# A nanobody against a succinate dehydrogenase flavoprotein subunit

The target is the succinate dehydrogenase flavoprotein subunit from Rhodobacterales, possibly just one domain of it.

Target sequence: MTLISRHKIPALALVAGLVLAACSPQAQDRIARDAARSTVNRVVTDRFPGVPVEPAINCIIDNASATQIYALAGDSVTGPTESTVEIVRDIVSKRETLTCLAAEGLPALIR

Starting nanobody (VHH): DVQLQASGGGSVQAGGSLRLSCVASQNVDYFLAVGWYRQVPGSQRERVALIFLDDIDYAGSVEGRFTISRDNAKNSIYLQMNNLKPEDSAVYYCRAVNLGDYWGQGTQVTVSS

Structure prediction before any mutation:
């Protein structure tokens, strides 16, 4: 028991360390961003017809705060609500997001 | 959702002035574009003035006479119209654009000779 436990402690710590490293802040951020993209796609498609979807998603995700990303990621499981739309509207209201949207060709819609 | 309420239209003599106001349900700095359009019955709606990010553009027929501005504290967009001409008579609509495209209900401007 003790000998087996001592020989396996480095392996268990290594496995636990690898699991924790796989859930690193960078990996968690990527997982959250991918889930948030799904939510934003549904919001843009459902609430903003005629908008170029992929550029809009990119601009929104690239300019969302960490808190906003995690909220949007949670909504990918439960489905978008009115509070989800408000989060997207808040992100779009940021100057950086507006500049991104302007560069991605949304001005052609303003003619 | 976003709501726009236009006001300030009326009847004036040629050479007179009017100030149109458009109150938005949210901060007007948070739109990609805000502007004023006008329409005479039987014609297409035409762009009068636009703020696109920080750039302002005017129709040639109103340049030098009209001034668009915004006031974030009042959630408002303005069109100051000076030296009005009978040709300026129309329904004026405010517009705000981000992902959505929003229009005010219009306000009538009538300029008599």
């Amino acid at each position: 028991m003790t000998l087996i436990s001592r020989h396996k402690i480095p392996a268990l710590a290594l496995v636990a360390g690898l699991v924790l490293a796989a859930c690193s802040p960078q990996a968690q951020d990527r997982i959250a961003r991918d889930a948030a993209r799904s939510t934003v796609n549904r919001v843009v498609t459902d609430r903003f017809p005629g908008v170029p979807v992929e550029p809009a998603i990119n601009c929104i995700i690239d300019n969302a705060s960490a808190t906003q990303i995690y909220a949007l990621a949670g909504d990918s499981v439960t489905g978008p609500t009115e509070s989800t739309v408000e989060i997207v509207r808040d992100i779009v209201s940021k100057r950086e997001t507006l500049t991104c949207l302007a560069a991605e060709g949304l001005p052609a819609l303003i003619r | 959702d976003v709501q726009l309420q236009a006001s300030g239209g009326g009847s004036v003599q040629a050479g007179g002035s009017l100030r149109l106001s458009c109150v938005a349900s949210q901060n007007v700095d948070y739109f990609l574009a805000v502007g004023w359009y006008r329409q005479v019955p039987g014609s297409q709606r035409e762009r009068v003035a636009l703020i696109f990010l920080d750039d302002i553009d005017y129709a040639g027929s109103v340049e030098g006479r009209f001034t668009i501005s915004r006031d974030n504290a009042k959630n408002s967009i303005y069109l100051q119209m000076n030296n009005l001409k009978p040709e300026d008579s129309a329904v004026y609509y405010c517009r705000a654009v981000n992902l959505g495209d929003y229009w005010g209900q219009g306000t009538q401007v009538t300029v008599s000779s």

The site is largely helical and nonpolar. Target Val92, Leu98, Leu101, Ala102 and Pro107 lie in helices, as do the polar Ser93 and Arg95, while loops contribute Phe48, Val51 and Ile110. Numbering is sequential along each chain and follows no antibody scheme.

All structures here are models, and any rise, fall or lack of change in binding is computed rather than measured. Each round mutates the reference, the best design so far, beginning with the starting nanobody.

## CDR1 and CDR2 along the helical face

Round 1 makes F31W+D54T. In the reference, CDR1 Phe31 grazes target Leu98, and CDR2 Asp54 forms a salt bridge with target Arg95. The variant underperforms in silico and is dropped. It has no reliable pose from which to read contacts. Threonine lacks the charge for the salt bridge and tryptophan needs more room, so either could be responsible.

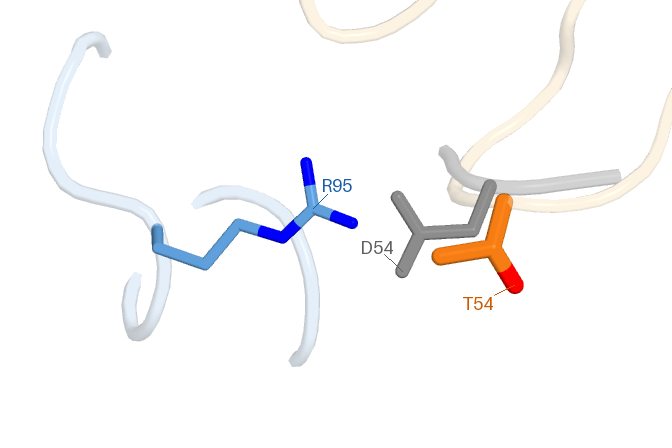
D54T near target Arg95, with the variant laid onto the earlier pose, the old side chain gray, the new one orange and target residues blue. The close-ups each come from a single predicted structure, whose polar contacts are dashed; the text counts only contacts that most of the models share.

Round 2 makes Y30G, removing a CDR1 ring that rests against target Ser93. This design outperforms the reference by a wide margin in silico, and Y30G is carried forward. Gly30 only brushes target Val92, Ser93 and Leu98, and binder Arg95 loses its packing on target Ile110. The contacts do not explain the gain. Glycine may let the loop sit closer to the helix, or allow a backbone shape that other residues disfavor.

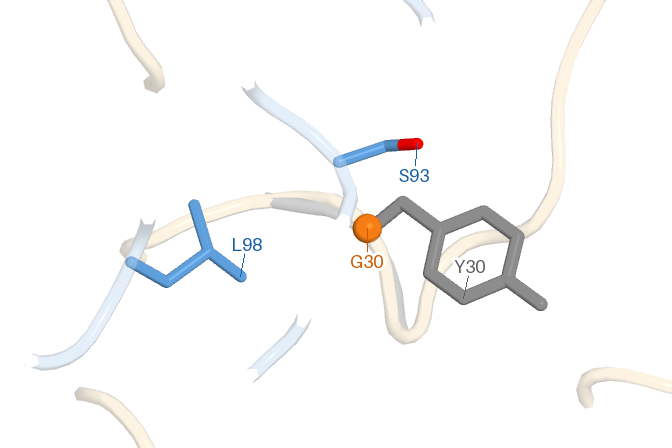
Y30G beside target Ser93 and Leu98.

Round 3 combines G30H+L53A. Gly30 sits lightly against target Val92, Ser93 and Leu98, and CDR2 Leu53 packs against that same Leu98. The pair underperforms heavily in silico and is discarded. The model cannot place this binder with confidence. Restoring a ring at position 30 and shortening a nonpolar contact at 53 are both plausible costs.

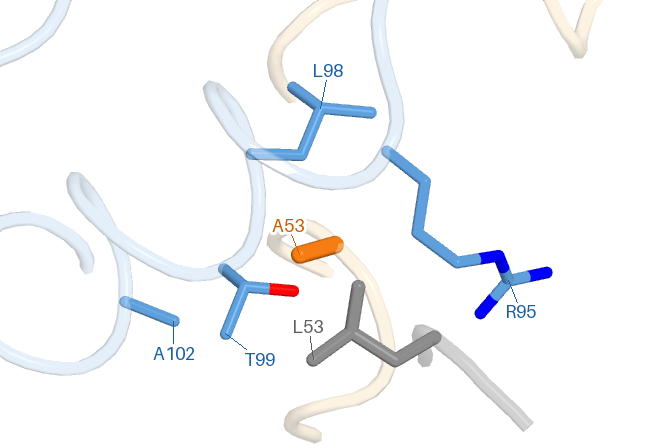
L53A with target Arg95, Leu98, Thr99 and Ala102.

## The nonpolar patches facing CDR2 and CDR3

Round 4 makes F52I+L99F. CDR2 Phe52 covers target Ala102, Pro107 and Ile110, while CDR3 Leu99 nestles among target Phe48, Val51, Val92 and Leu101. In silico the variant is about level with the reference, which stays in place.

Phe99 keeps the leucine's partners and reaches target Ala56 and Ile60, whereas Ile52 retains only target Pro107. Binder Leu32 trades target Ala102 for Leu106 and Pro107, and binder Asn98 leaves target Val92. Gains and losses may cancel, or neither mutation may matter much.

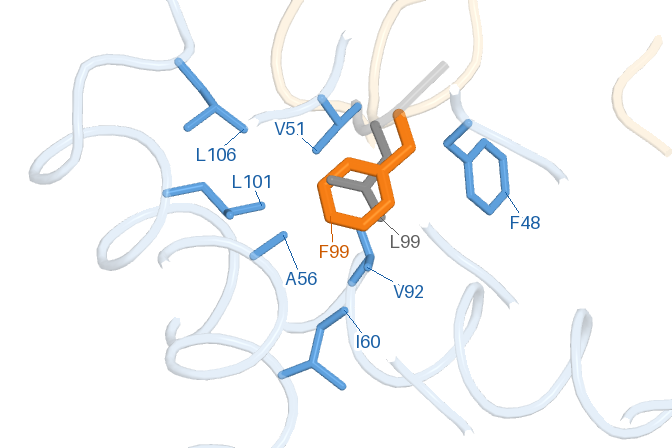
L99F among target Phe48, Val51, Ala56, Ile60, Val92, Leu101 and Leu106.

Round 5 tests N98F, at a CDR3 asparagine that leans on target Val92. It underperforms sharply in silico and is not kept. Yet Phe98 touches target Phe48 and Arg89 as well as Val92, and binder Arg95 gains a hydrogen bond to the backbone of target Leu109. These added contacts leave the loss unexplained, though the small, polar asparagine may suit the loop's shape better.

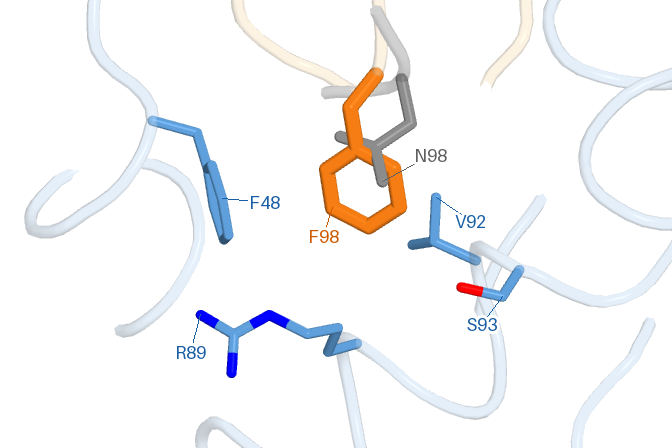
N98F with target Phe48, Arg89, Val92 and Ser93.

Round 6 introduces G100R, where the CDR3 glycine just reaches target Phe48. The variant underperforms in silico, leaving the reference unchanged. Arg100 packs against target Phe48 and hydrogen-bonds to the backbone of target Arg47, but binder Asn98 loses target Val92. One possibility is that a side chain here restricts the backbone and shifts the neighboring residues.

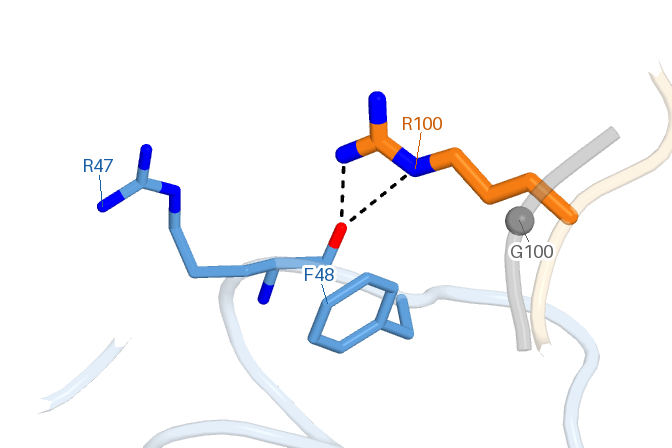
G100R beside target Arg47 and Phe48.

## The CDR1 and CDR3 sides of the site

Round 7 makes G30D+L32D in CDR1. Gly30 skims target Val92, Ser93 and Leu98, and Leu32 lies against target Leu98, Ala102 and Ile110. In silico this design underperforms badly, and it is set aside. No dependable pose emerges. Burying a carboxylate on the nonpolar surface facing position 32 would be costly, although the loss of Gly30 could also account for the result.

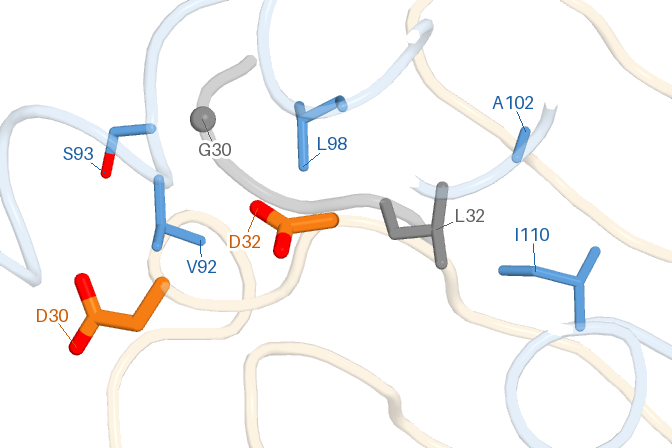
G30D+L32D with target Val92, Ser93, Leu98, Ala102 and Ile110.

Round 8 makes G100L, at the glycine that grazes target Phe48. The leucine variant underperforms in silico and is dropped. Leu100 packs against target Arg47. Since a neutral side chain also fares worse than glycine, charge alone is unlikely to explain the arginine result.

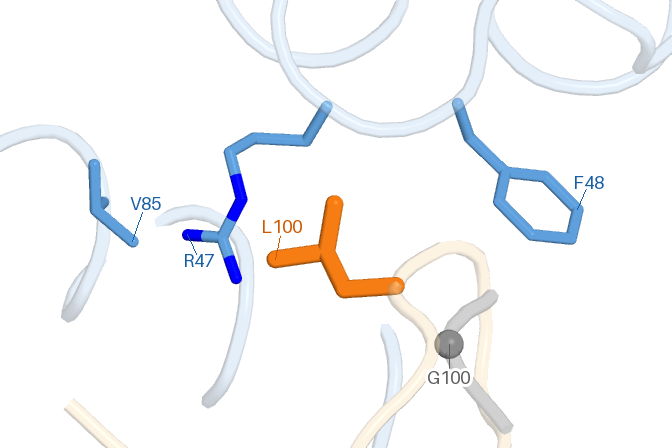
G100L near target Arg47, Phe48 and Val85.

Round 9 tries G30L, where glycine makes faint contact with target Val92, Ser93 and Leu98. The variant underperforms by a large margin in silico, so Gly30 stays. Its placement on the target is uncertain. This single mutation suggests a need for clearance or backbone freedom at position 30. Size cannot be the whole story, since the larger starting tyrosine does allow a pose.

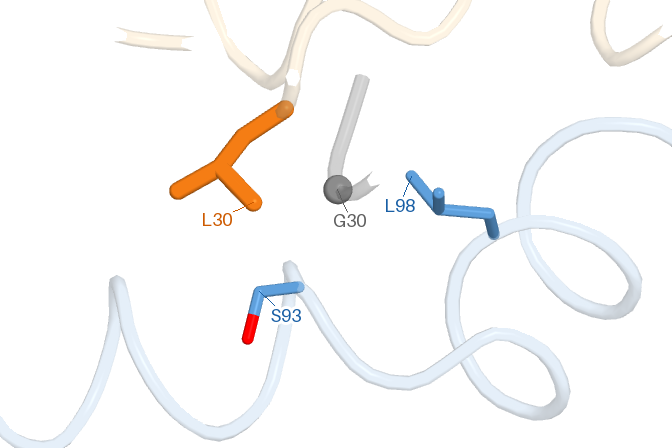
G30L beside target Ser93 and Leu98.

Round 10 pairs V34M+L99F. CDR1 Val34 has no consistent target contact, and Leu99 sits among target Phe48, Val51, Val92 and Leu101. The combination strongly underperforms in silico and is discarded. Phe99 again extends to target Ala56 and Ile60, and Met34 makes no steady contact either. Position 34 usually points into a nanobody's core, so methionine may disturb the support beneath CDR1. However, F52I could have masked a cost of Phe99 in round 4, so the cause remains open.

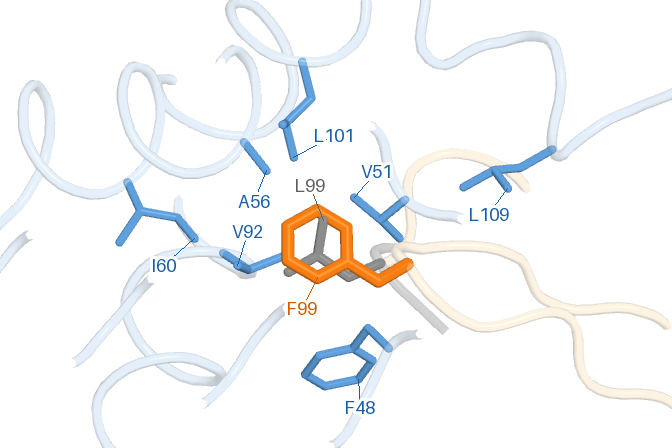
L99F with target Phe48, Val51, Ala56, Ile60, Val92, Leu101 and Leu109.

Round 11 makes G30S+R95Y. Gly30 brushes target Val92, Ser93 and Leu98, while the binder's CDR3 Arg95 lightly touches target Leu109, Ile110 and Arg111. The variant underperforms in silico, and neither mutation is kept. The nanobody docks differently, with Tyr95 against target Arg95 and Ser30 just reaching target Arg111. Either mutation might have unsettled the earlier arrangement.

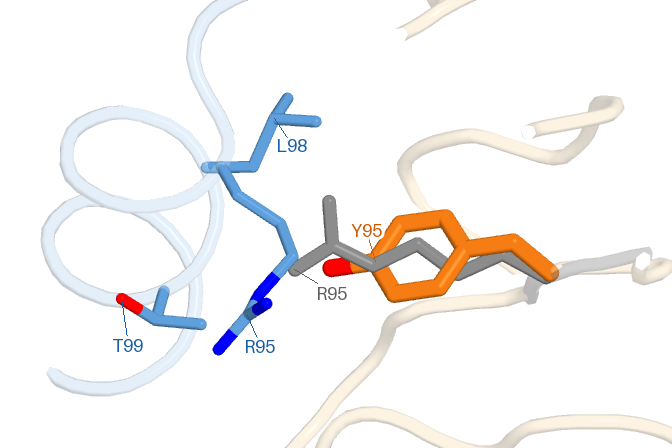
R95Y with target Arg95, Leu98 and Thr99, the old binder laid onto the new pose.

Round 12 places G100I at the glycine that skims target Phe48. In silico it underperforms, and the reference holds. Ile100 does pack against target Phe48. Arginine, leucine and isoleucine each add contact here and each lower predicted binding, which suggests that CDR3 benefits from glycine's backbone freedom.

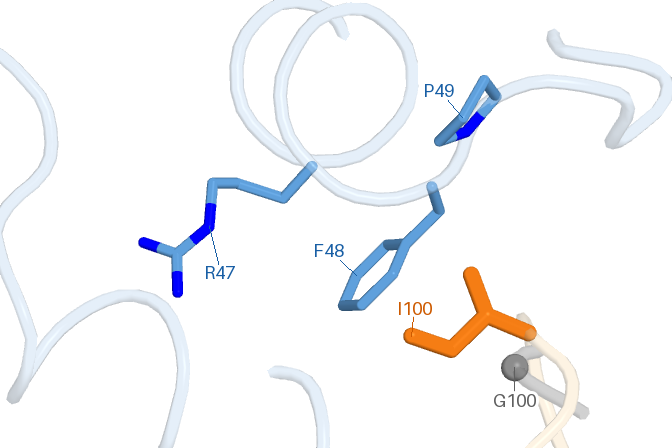
G100I near target Arg47, Phe48 and Pro49.

## Around target Leu98 and Leu101

Round 13 combines F31Y+L53G. Both old residues meet target Leu98, Phe31 faintly and Leu53 with closer packing. The pair underperforms severely in silico and is dropped. The model settles on no trustworthy pose. As in round 3, removing the Leu53 side chain may uncover target Leu98, but both rounds include another mutation, here an added hydroxyl at position 31.

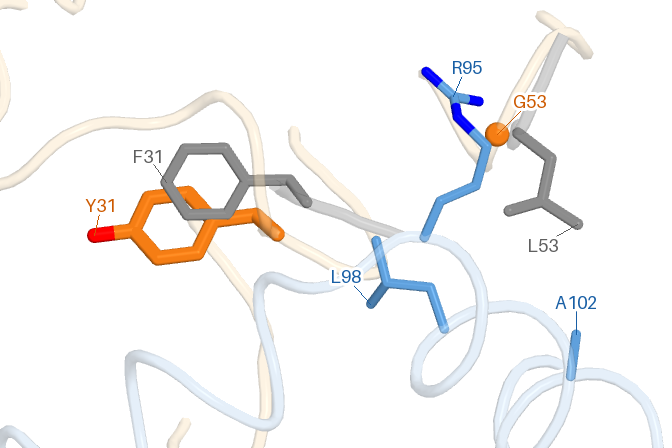
F31Y+L53G with target Arg95, Leu98 and Ala102.

Round 14 makes D29Y+L99I. CDR1 Asp29 grazes target Ser93 and Leu98, and Leu99 contacts target Phe48, Val51, Val92 and Leu101. This variant outperforms in silico and becomes the reference, carrying both mutations forward. Each new residue has the same partners as the old one, so the contacts offer no explanation. Isoleucine's branching may fit the pocket better, or removing a charge near target Leu98 may help.

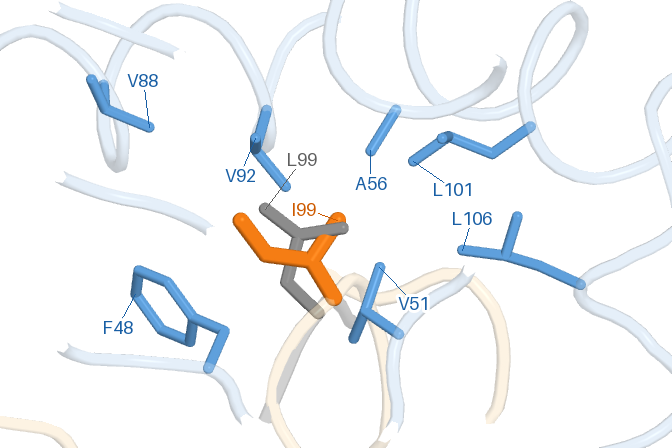
L99I among target Phe48, Val51, Ala56, Val88, Val92, Leu101 and Leu106.

## The Pro107 patch and the Phe48 pocket

Round 15 tests F52L, replacing the ring that spans target Ala102, Pro107 and Ile110. The design outperforms the reference in silico, and F52L is kept.

Leu52 packs only against target Pro107. Binder Leu32 gains Pro107 while leaving target Leu98, framework Tyr37 packs against target Arg111, and binder Ala33 loses target Ile110. A smaller side chain may let its neighbors settle more favorably. Ile52 makes a similar contact in round 4 with no net gain, but it differs in shape and comes with L99F.

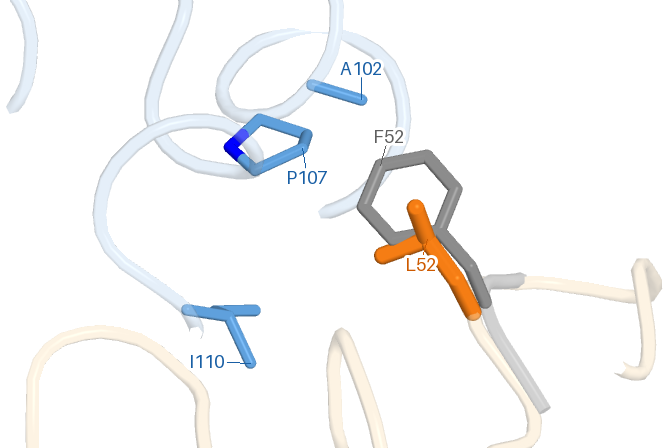
F52L with target Ala102, Pro107 and Ile110.

Round 16 makes L32V, shortening a side chain that now lies against target Ala102, Leu106, Pro107 and Ile110. In silico the variant underperforms by a long way, so Leu32 remains. Val32 keeps target Ala102 and Leu106 but exchanges Pro107 and Ile110 for Leu98 and Leu101, and binder Leu53 picks up target Ala102. Nonpolar character alone seems insufficient, and leucine's reach toward target Pro107 and Ile110 probably matters.

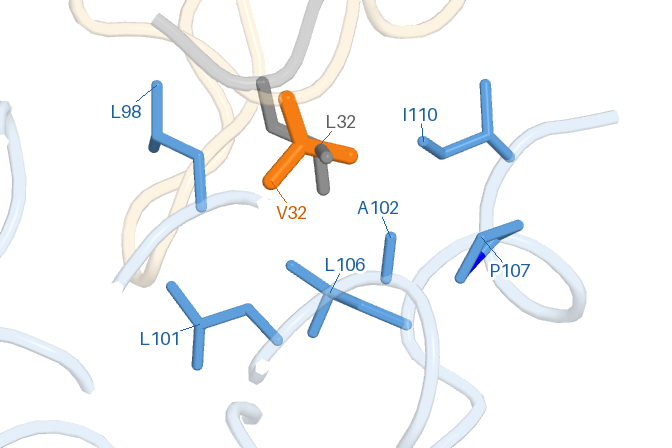
L32V among target Leu98, Leu101, Ala102, Leu106, Pro107 and Ile110.

Round 17 makes I99S, at the isoleucine held among target Phe48, Val51, Val92 and Leu101. It underperforms drastically in silico and is discarded. No convincing pose is found. Leucine, isoleucine and phenylalanine all occupy this pocket in the models, whereas serine would probably leave it underfilled, with a hydroxyl among nonpolar groups.

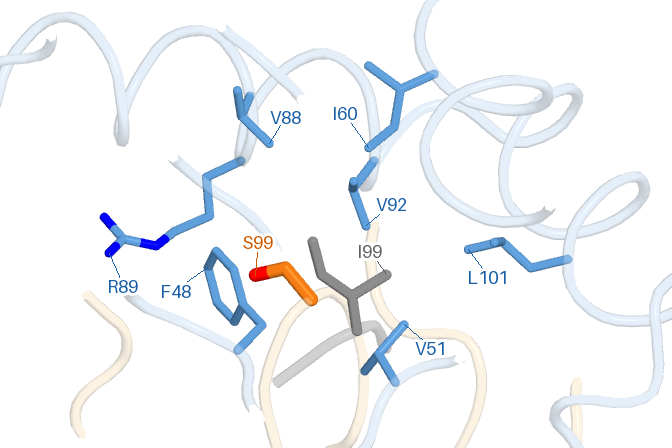
I99S laid onto the earlier pose, with target Phe48, Val51, Ile60, Val88, Arg89, Val92 and Leu101.

## What the target asks of a binder

The best design comes from round 15 and carries D29Y+Y30G+F52L+L99I. It far outperforms the starting nanobody in silico, with a confidently predicted interface.

Final nanobody: DVQLQASGGGSVQAGGSLRLSCVASQNVYGFLAVGWYRQVPGSQRERVALILLDDIDYAGSVEGRFTISRDNAKNSIYLQMNNLKPEDSAVYYCRAVNIGDYWGQGTQVTVSS

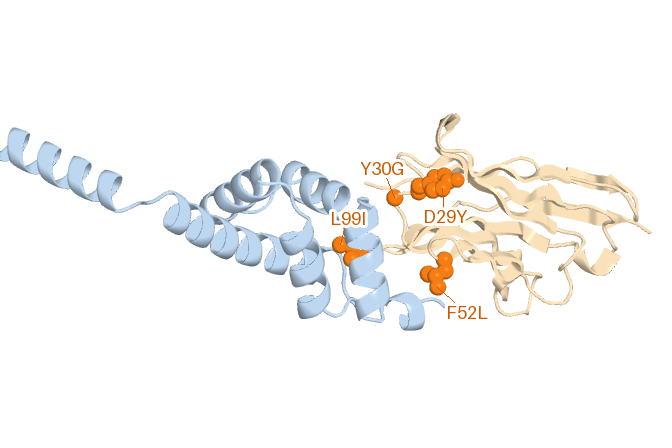
The final complex, with the target pale blue, the binder pale orange and side chains that differ from the start as orange spheres.

The predictions favor a nonpolar center built from medium-sized aliphatic side chains. Binder position 99 needs to fill the pocket of target Phe48, Val51, Val92 and Leu101, as isoleucine or leucine does. Leu32 spans target Ala102, Leu106, Pro107 and Ile110, and leucine is preferred to phenylalanine at position 52, against target Pro107. Binder Leu53 covers target Leu98, while binder Leu50 and Val97 meet target Ile110, although none of these is tested alone.

Polar contacts surround that center in the final model. Binder Asp54 pairs with target Arg95, and binder Tyr37 hydrogen-bonds to the backbone of target Arg111. Binder Asp1 forms a salt bridge with target Arg89 and a backbone hydrogen bond with target Glu86. Their individual contributions are not isolated.

The predictions also favor glycine at binder positions 30 and 100, and asparagine over phenylalanine at 98. They argue against shortening Leu32, placing a small polar residue at 99, or adding bulk at the edges just to gain contacts.